# Reshaping a nanobody against a Streptomyces tetratricopeptide repeat protein

The starting design is a nanobody (VHH) that lays its three binding loops, CDR1 to CDR3, against a mostly helical surface of a Streptomyces tetratricopeptide repeat protein. All structures and binding outcomes here are computed, not measured.

Target, possibly one domain of the protein: MSFAVSPGCALALDPGHASAYASRGVAHHRLGHRDRALADLDRALELNPSYAWARERRDAVVRDRDG

Starting design: QVQLQESGGGLVQAGGSLRLSCAASGSISSDAVPTWYRQAPGKQREWVATMLSPSEIKYASSVEGRFTLSRDNAKNTVYLQMNSLKPEDTAVYYCNLLDGGGEYWGQGTQVTVSS

In silico complex, binder last:
Amino acid sequence: MSFAVSPGCALALDPGHASAYASRGVAHHRLGHRDRALADLDRALELNPSYAWARERRDAVVRDRDG
Amino acid sequence: QVQLQESGGGLVQAGGSLRLSCAASGSISSDAVPTWYRQAPGKQREWVATMLSPSEIKYASSVEGRFTLSRDNAKNTVYLQMNSLKPEDTAVYYCNLLDGGGEYWGQGTQVTVSS
């Protein structure tokens, strides 16, 4: 199943997985694994588009790309 | 809210072993990402180990092969087994937990390795 958003499918795809991806994405960022961090944070936001914490963390990874 | 408490620090001779524990006071997700950091006097905090997943654990090169990070989900506790300790491992060790929108820190436990 593609990750096309629908209300039932997003919730059925496990909001807990969104949390796991977000936490791992932040950990990857701290370890300098920039591409993996973005990939995990993108997956978190795909599973839960309203996940403010994950979006803030993803924005931080993007800002950190040149530093 | 989750509170983290480190224990198991102390004084040990070089070559010795210690096991640090980080107990959580509330429920934590099995998906949480635990990390250990350490800070020696006058130095910046140094990353030690992170459990990215049950099957993917990363260590700082300075501790790899000597330290082992593990967790016991039933006890809401994270462990750092430290073997072949060196005086350079002397530091306050801090437990950190990333859990889906929260970041939690313990207050630290002192490890002192004598030569």

Numbering runs sequentially along each chain, and residues belong to the binder unless marked as the target's.

In CDR1, D31 rests on target A20 and V33 on target S23. Framework W47, CDR2 residues L52 and K58, and CDR3 residue L98 cover a largely nonpolar patch of target V26, A27, H28 and L31. The G100 backbone hydrogen-bonds to target S23 and Y51, while E56 and E103 form salt bridges with target R36 and R30, respectively.

Each candidate is made from the working design, the best so far, and compared with it.

## K58→N/L98→T

K58 lies against target L31, and L98 against target V26 and A27. With shorter, polar residues at both, would the modelled binder hold on more firmly?

Prediction: No, less firmly. No reliable pose emerges, possibly because asparagine and threonine fall short of the surface the longer chains reach.

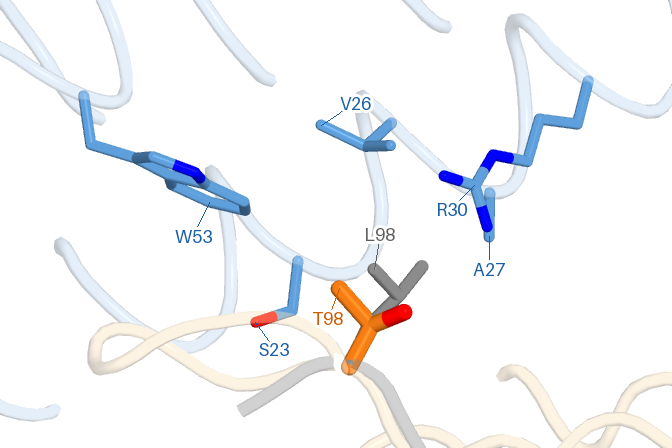
L98→T laid onto the earlier pose, with the old side chain gray, the new one orange, and target residues including V26, A27 and R30 blue. In every panel, a dashed line is a polar contact in that particular model; the text goes by what most predictions agree on, which may be fewer bonds.

## T50→G/N96→D

T50 in CDR2 grazes target A27 and L31, and N96 in CDR3 grazes target R30. Does removing one side chain and making the other acidic strengthen computed binding?

Prediction: No, binding weakens sharply, and the binder's placement is uncertain. Such light contacts hardly explain the loss, though these residues may support the nanobody's own shape.

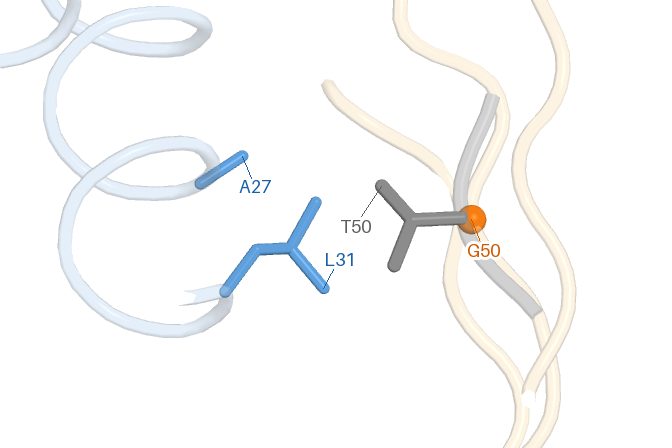
T50→G laid onto the earlier pose, beside target A27 and L31.

## V33→T/G101→D

V33 sits on target S23, while G101 in CDR3 brushes target Y51 and W53. Does adding a hydroxyl and a charge undermine the working design's predicted hold?

Prediction: Yes, it undermines it. There is no dependable structure to inspect, but an acid could be costly to bury beside the target's aromatic rings.

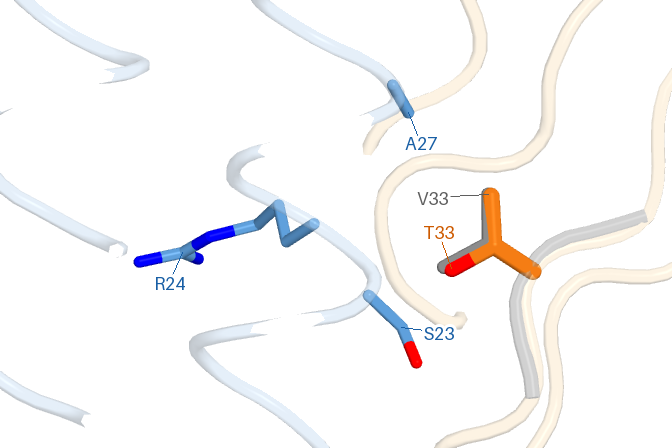
V33→T overlaid on the earlier pose, near target S23, R24 and A27.

## T50→I/L98→F

T50 skims target A27 and L31, and L98 covers target V26 and A27. Are larger hydrophobic residues expected to make this a weaker binder?

Prediction: Yes, weaker, with no settled pose. The extra bulk may fit poorly against the helix, even where its surface is nonpolar.

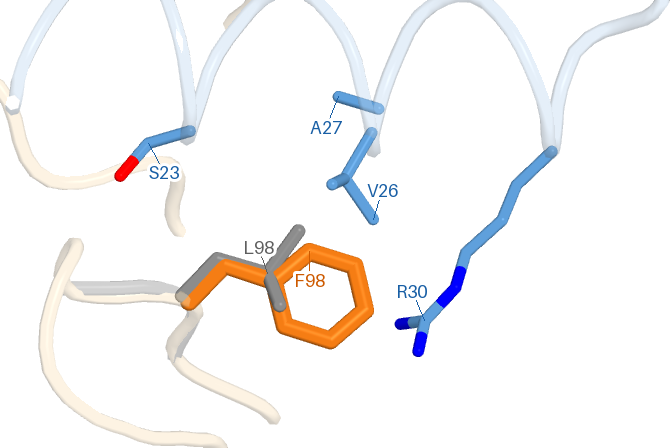
L98→F overlaid on the earlier pose, among target S23, V26, A27 and R30.

## G100→L/G101→I

The G100 backbone bonds to target S23 and Y51, and G101 lightly meets target Y51 and W53. With both glycines turned hydrophobic, would the modelled grip be firmer?

Prediction: No, far looser, and no convincing complex forms. Glycine permits tight turns and close backbone approach, which this stretch of CDR3 may need.

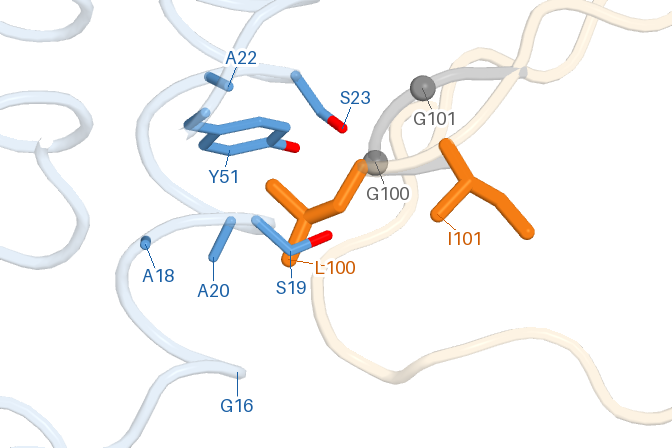
G100→L/G101→I placed on the earlier pose, near target S19, S23 and Y51.

## V33→E/L52→N

V33 contacts target S23, and L52 spans target A27, H28 and L31. Do an acid and an amide here bring stronger predicted binding?

Prediction: No, binding weakens greatly, leaving the contacts unresolved. A plausible cost is the loss of leucine's nonpolar cover, with a buried charge at position 33 perhaps adding to it.

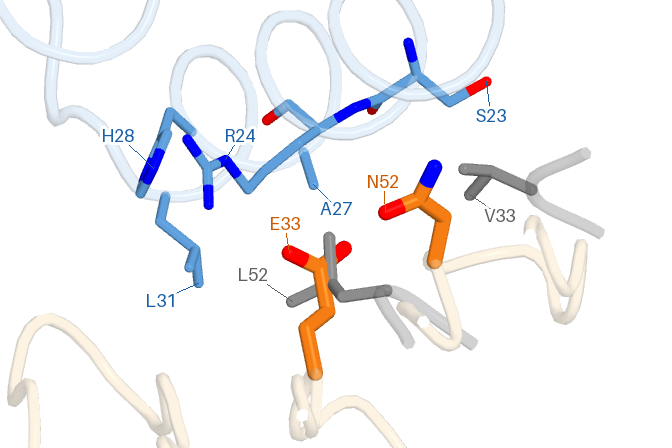
V33→E/L52→N beside target S23, A27, H28 and L31.

## D31→W/D99→E

D31 rests on target A20, and D99 in CDR3 just reaches target S23. Do a large aromatic ring and a longer acid undermine the computed interface?

Prediction: No, they build on it, and this candidate becomes the working design. W31 lies against target H17 and A20, while E99 still only grazes target S23. L98 gains contact with target R30, although G100 loses its bond to target Y51. Tryptophan's broader surface may explain the gain, but neither substitution is tested alone.

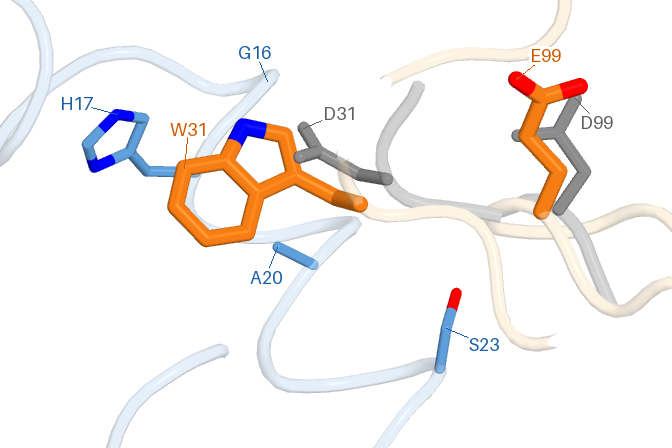
D31→W/D99→E with target G16, H17, A20 and S23.

## W31→L/G100→F

W31 covers target H17 and A20, and the G100 backbone bonds to target S23. Does shrinking the first and adding a ring to the second make a weaker binder in the model?

Prediction: Yes, much weaker, without a trustworthy pose. Leucine offers less surface, and phenylalanine may push the CDR3 backbone off the helix.

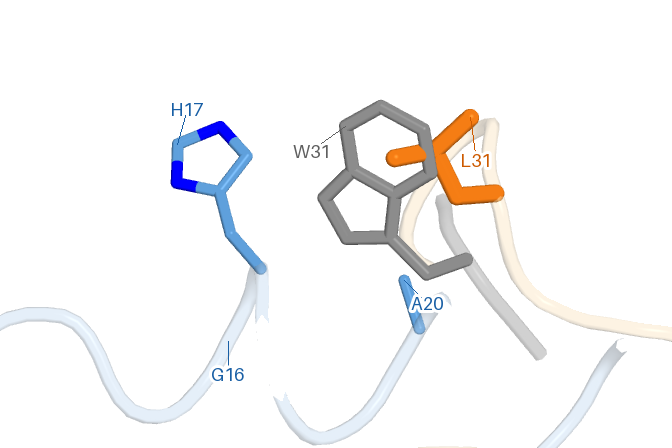
W31→L beside target G16, H17 and A20.

## W31→D/P34→V

W31 meets target H17 and A20, whereas P34 in CDR1 has no lasting target contact. With aspartate restored and proline replaced, would the predicted hold be firmer?

Prediction: No, less firm. The binding geometry is unclear, but losing the ring's packing or proline's restraint on the loop could each contribute.

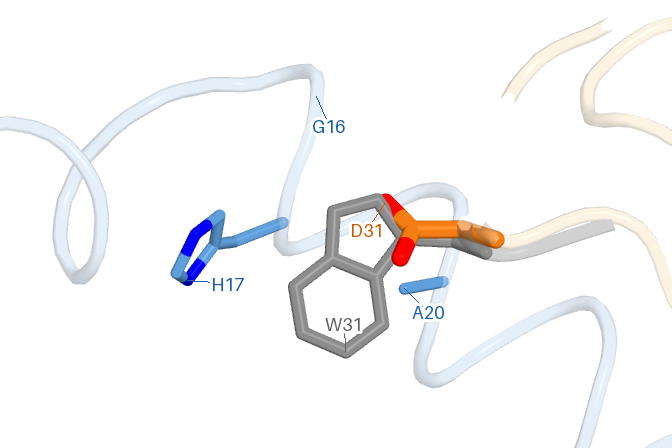
W31→D superimposed on the earlier pose, near target G16, H17 and A20.

## E56→R/G101→F

E56 pairs with target R36, and G101 skims target Y51 and W53. Do a reversed charge and an added ring strengthen computed binding?

Prediction: No, binding falls steeply, and the binder finds no clear position. Arginine probably turns the salt bridge into repulsion, while phenylalanine may crowd CDR3.

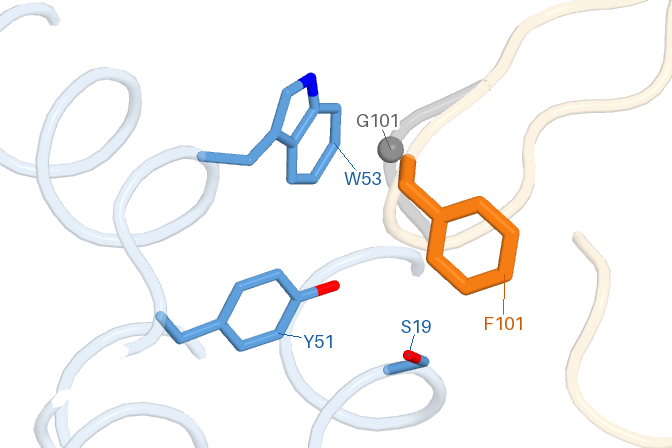
G101→F near target S19, Y51 and W53.

## W31→I/E103→D

W31 leans on target H17 and A20, and E103 in CDR3 pairs with target R30. Do smaller residues undermine the working design's predicted binding?

Prediction: No, the candidate keeps pace, though it is not carried forward. I31 settles against target G16, S19 and A20, and D103 retains the salt bridge. Each replacement appears to preserve its position's role.

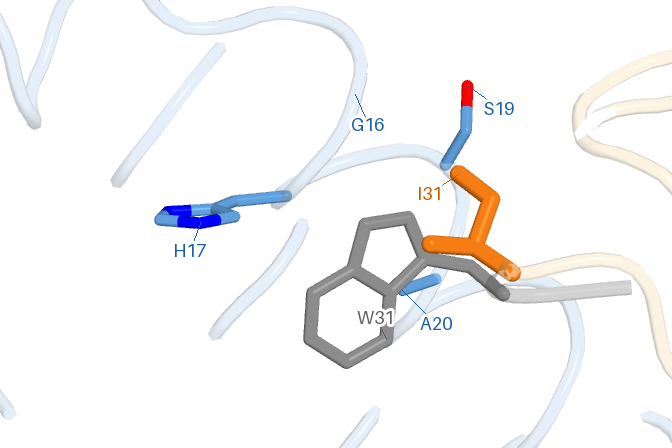
W31→I with target G16, H17, S19 and A20.

## L98→S/G100→N

L98 touches target V26, A27 and R30, and G100 bonds through its backbone to target S23. Are two small polar residues expected to weaken the binder?

Prediction: Yes, severely, and no pose is credible. Serine may leave a gap, and even asparagine may be too large for the glycine site.

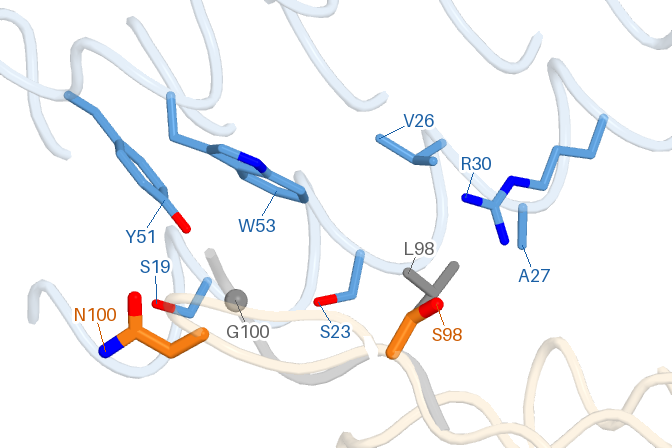
L98→S/G100→N laid onto the earlier pose, near target S23, V26, A27 and R30.

## T50→S/E99→Y

T50 has glancing contact with target A27 and L31, as E99 does with target S23. With serine and tyrosine, would the modelled binder hold more firmly?

Prediction: No, less firmly. S50 makes no consistent contact, and Y99 only brushes target S23. L98 trades target R30 for target S23, L52 loses target H28, and G100 loses its bond to target S23. Residues with little direct contact thus seem able to shift the wider interface.

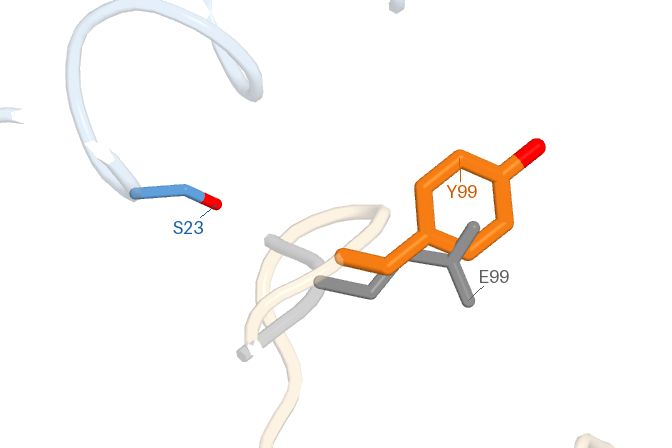
E99→Y beside target S23.

## K58→E/L98→Q

K58 rests on target L31, and L98 on target V26, A27 and R30. Do a charge reversal and a polar amide bring stronger predicted binding?

Prediction: Yes, stronger binding results, and both substitutions enter the working design. Q98 hydrogen-bonds to target R30 and lies against target S23 and W53. E58 lightly touches target L31, H33 and R36. Glutamine seems to combine reach with a useful polar tip, and glutamate may suit the nearby arginine, but their contributions cannot be separated.

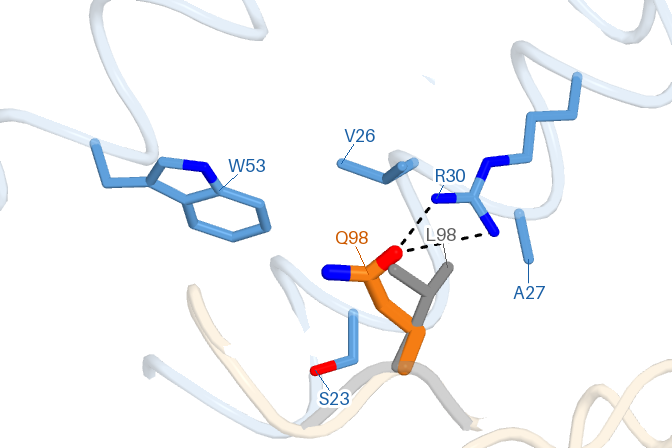
L98→Q among target S23, V26, A27, R30 and W53.

## V33→I/G102→D

V33 sits on target S23, while G102 in CDR3 has no regular partner on the target. Do an extra carbon and a new acid undermine the computed hold?

Prediction: No, they build on it, and both are carried forward. I33 reaches target R24 as well as target S23, which Q98 no longer rests on. Isoleucine may fill the space better. D102 makes no stable contact, so the contacts cannot explain any part it plays.

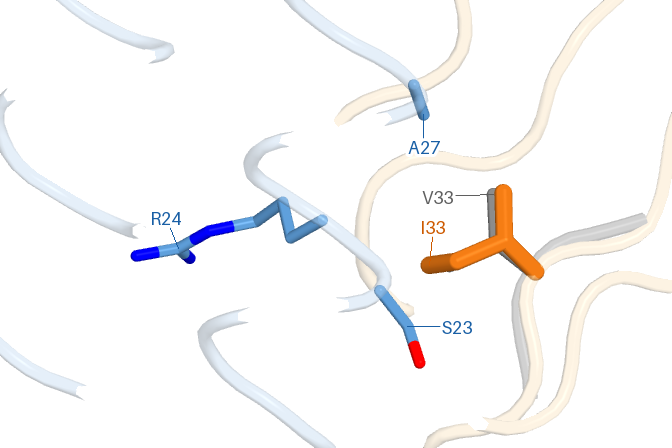
V33→I beside target S23, R24 and A27.

## E99→I/G100→R

E99 grazes target S23, to which the G100 backbone bonds. Do isoleucine and arginine make this a weaker binder in the model?

Prediction: Yes, far weaker, with no well-defined placement. Arginine may obstruct the backbone's approach, and the more positive loop may suit this arginine-rich surface poorly.

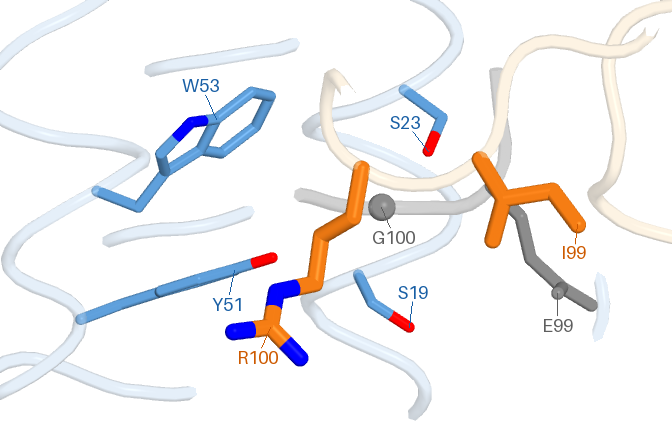
E99→I/G100→R near target S19, S23, Y51 and W53.

## W31→Y/Q98→Y

W31 now covers target G16, S19, A20 and S23, while Q98 bonds to target R30 and touches target W53. With tyrosine at both, would the predicted grip be firmer?

Prediction: No, much less firm. Y31 contacts target L11, H17 and A20, hydrogen-bonding to the histidine. Y98 meets target S23, V26 and W53 but lacks the bond to target R30. The new contacts apparently fail to replace that bond and tryptophan's fit.

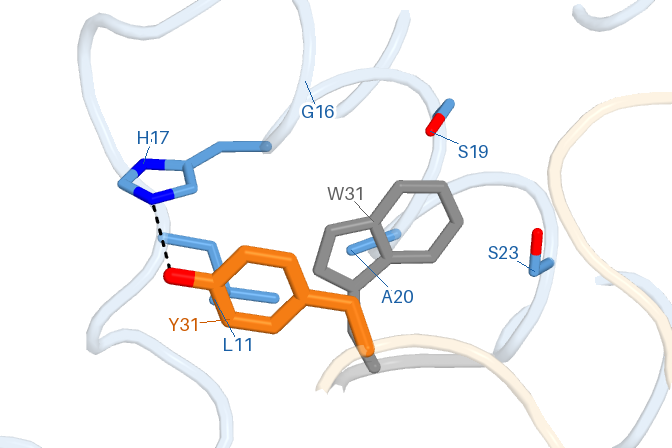
W31→Y among target L11, G16, H17, S19, A20 and S23.

## W31→Y/L52→Y

W31 lies over target G16, S19, A20 and S23, and L52 over target R24, A27, H28 and L31. Does this pair of tyrosines strengthen computed binding?

Prediction: No, binding weakens greatly, and the arrangement is uncertain. A ring may overfill leucine's site, although Y31, present in both double-tyrosine candidates, could also be responsible.

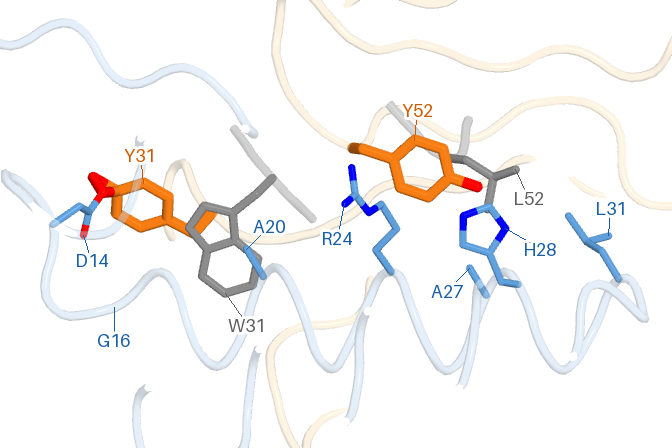
W31→Y/L52→Y near target G16, A20, R24, A27, H28 and L31.

## What does this target want from a binder?

The best design overall carries D31→W/V33→I/K58→E/L98→Q/D99→E/G102→D. It is predicted to bind far better than the start, with moderate confidence in its modelled interface.

Final design: QVQLQESGGGLVQAGGSLRLSCAASGSISSWAIPTWYRQAPGKQREWVATMLSPSEIEYASSVEGRFTLSRDNAKNTVYLQMNSLKPEDTAVYYCNLQEGGDEYWGQGTQVTVSS

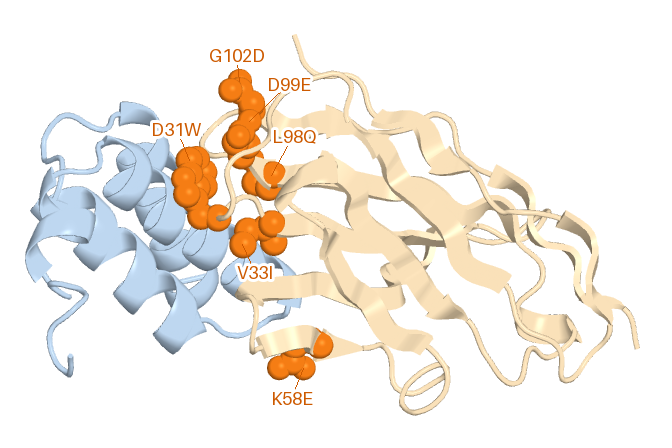
The whole final complex, with the target pale blue, the binder pale orange, and side chains that differ from the start as orange spheres.

The predictions favor well-fitted hydrophobic residues along the helical surface. Tryptophan at position 31 covers target G16, S19, A20 and S23, and isoleucine is a possible alternative. I33 meets target S23 and R24, L52 covers the patch around target A27, and W47 and E58 rest on target L31.

They also favor polar partners for the target's arginines: E56 for target R36, and for target R30 an acid at position 103 together with the hydrogen-bonding Q98. Position 100 appears best left as glycine, its backbone bonded to target S23, since every candidate replacing it is predicted to bind far worse.

Because substitutions come in pairs, the cautions are inferences. The predictions lean against short polar or aromatic residues at 98, polar residues at 33, asparagine or tyrosine at 52, a positive charge at 56, tyrosine at 31, and replacing T50, G100 or G101.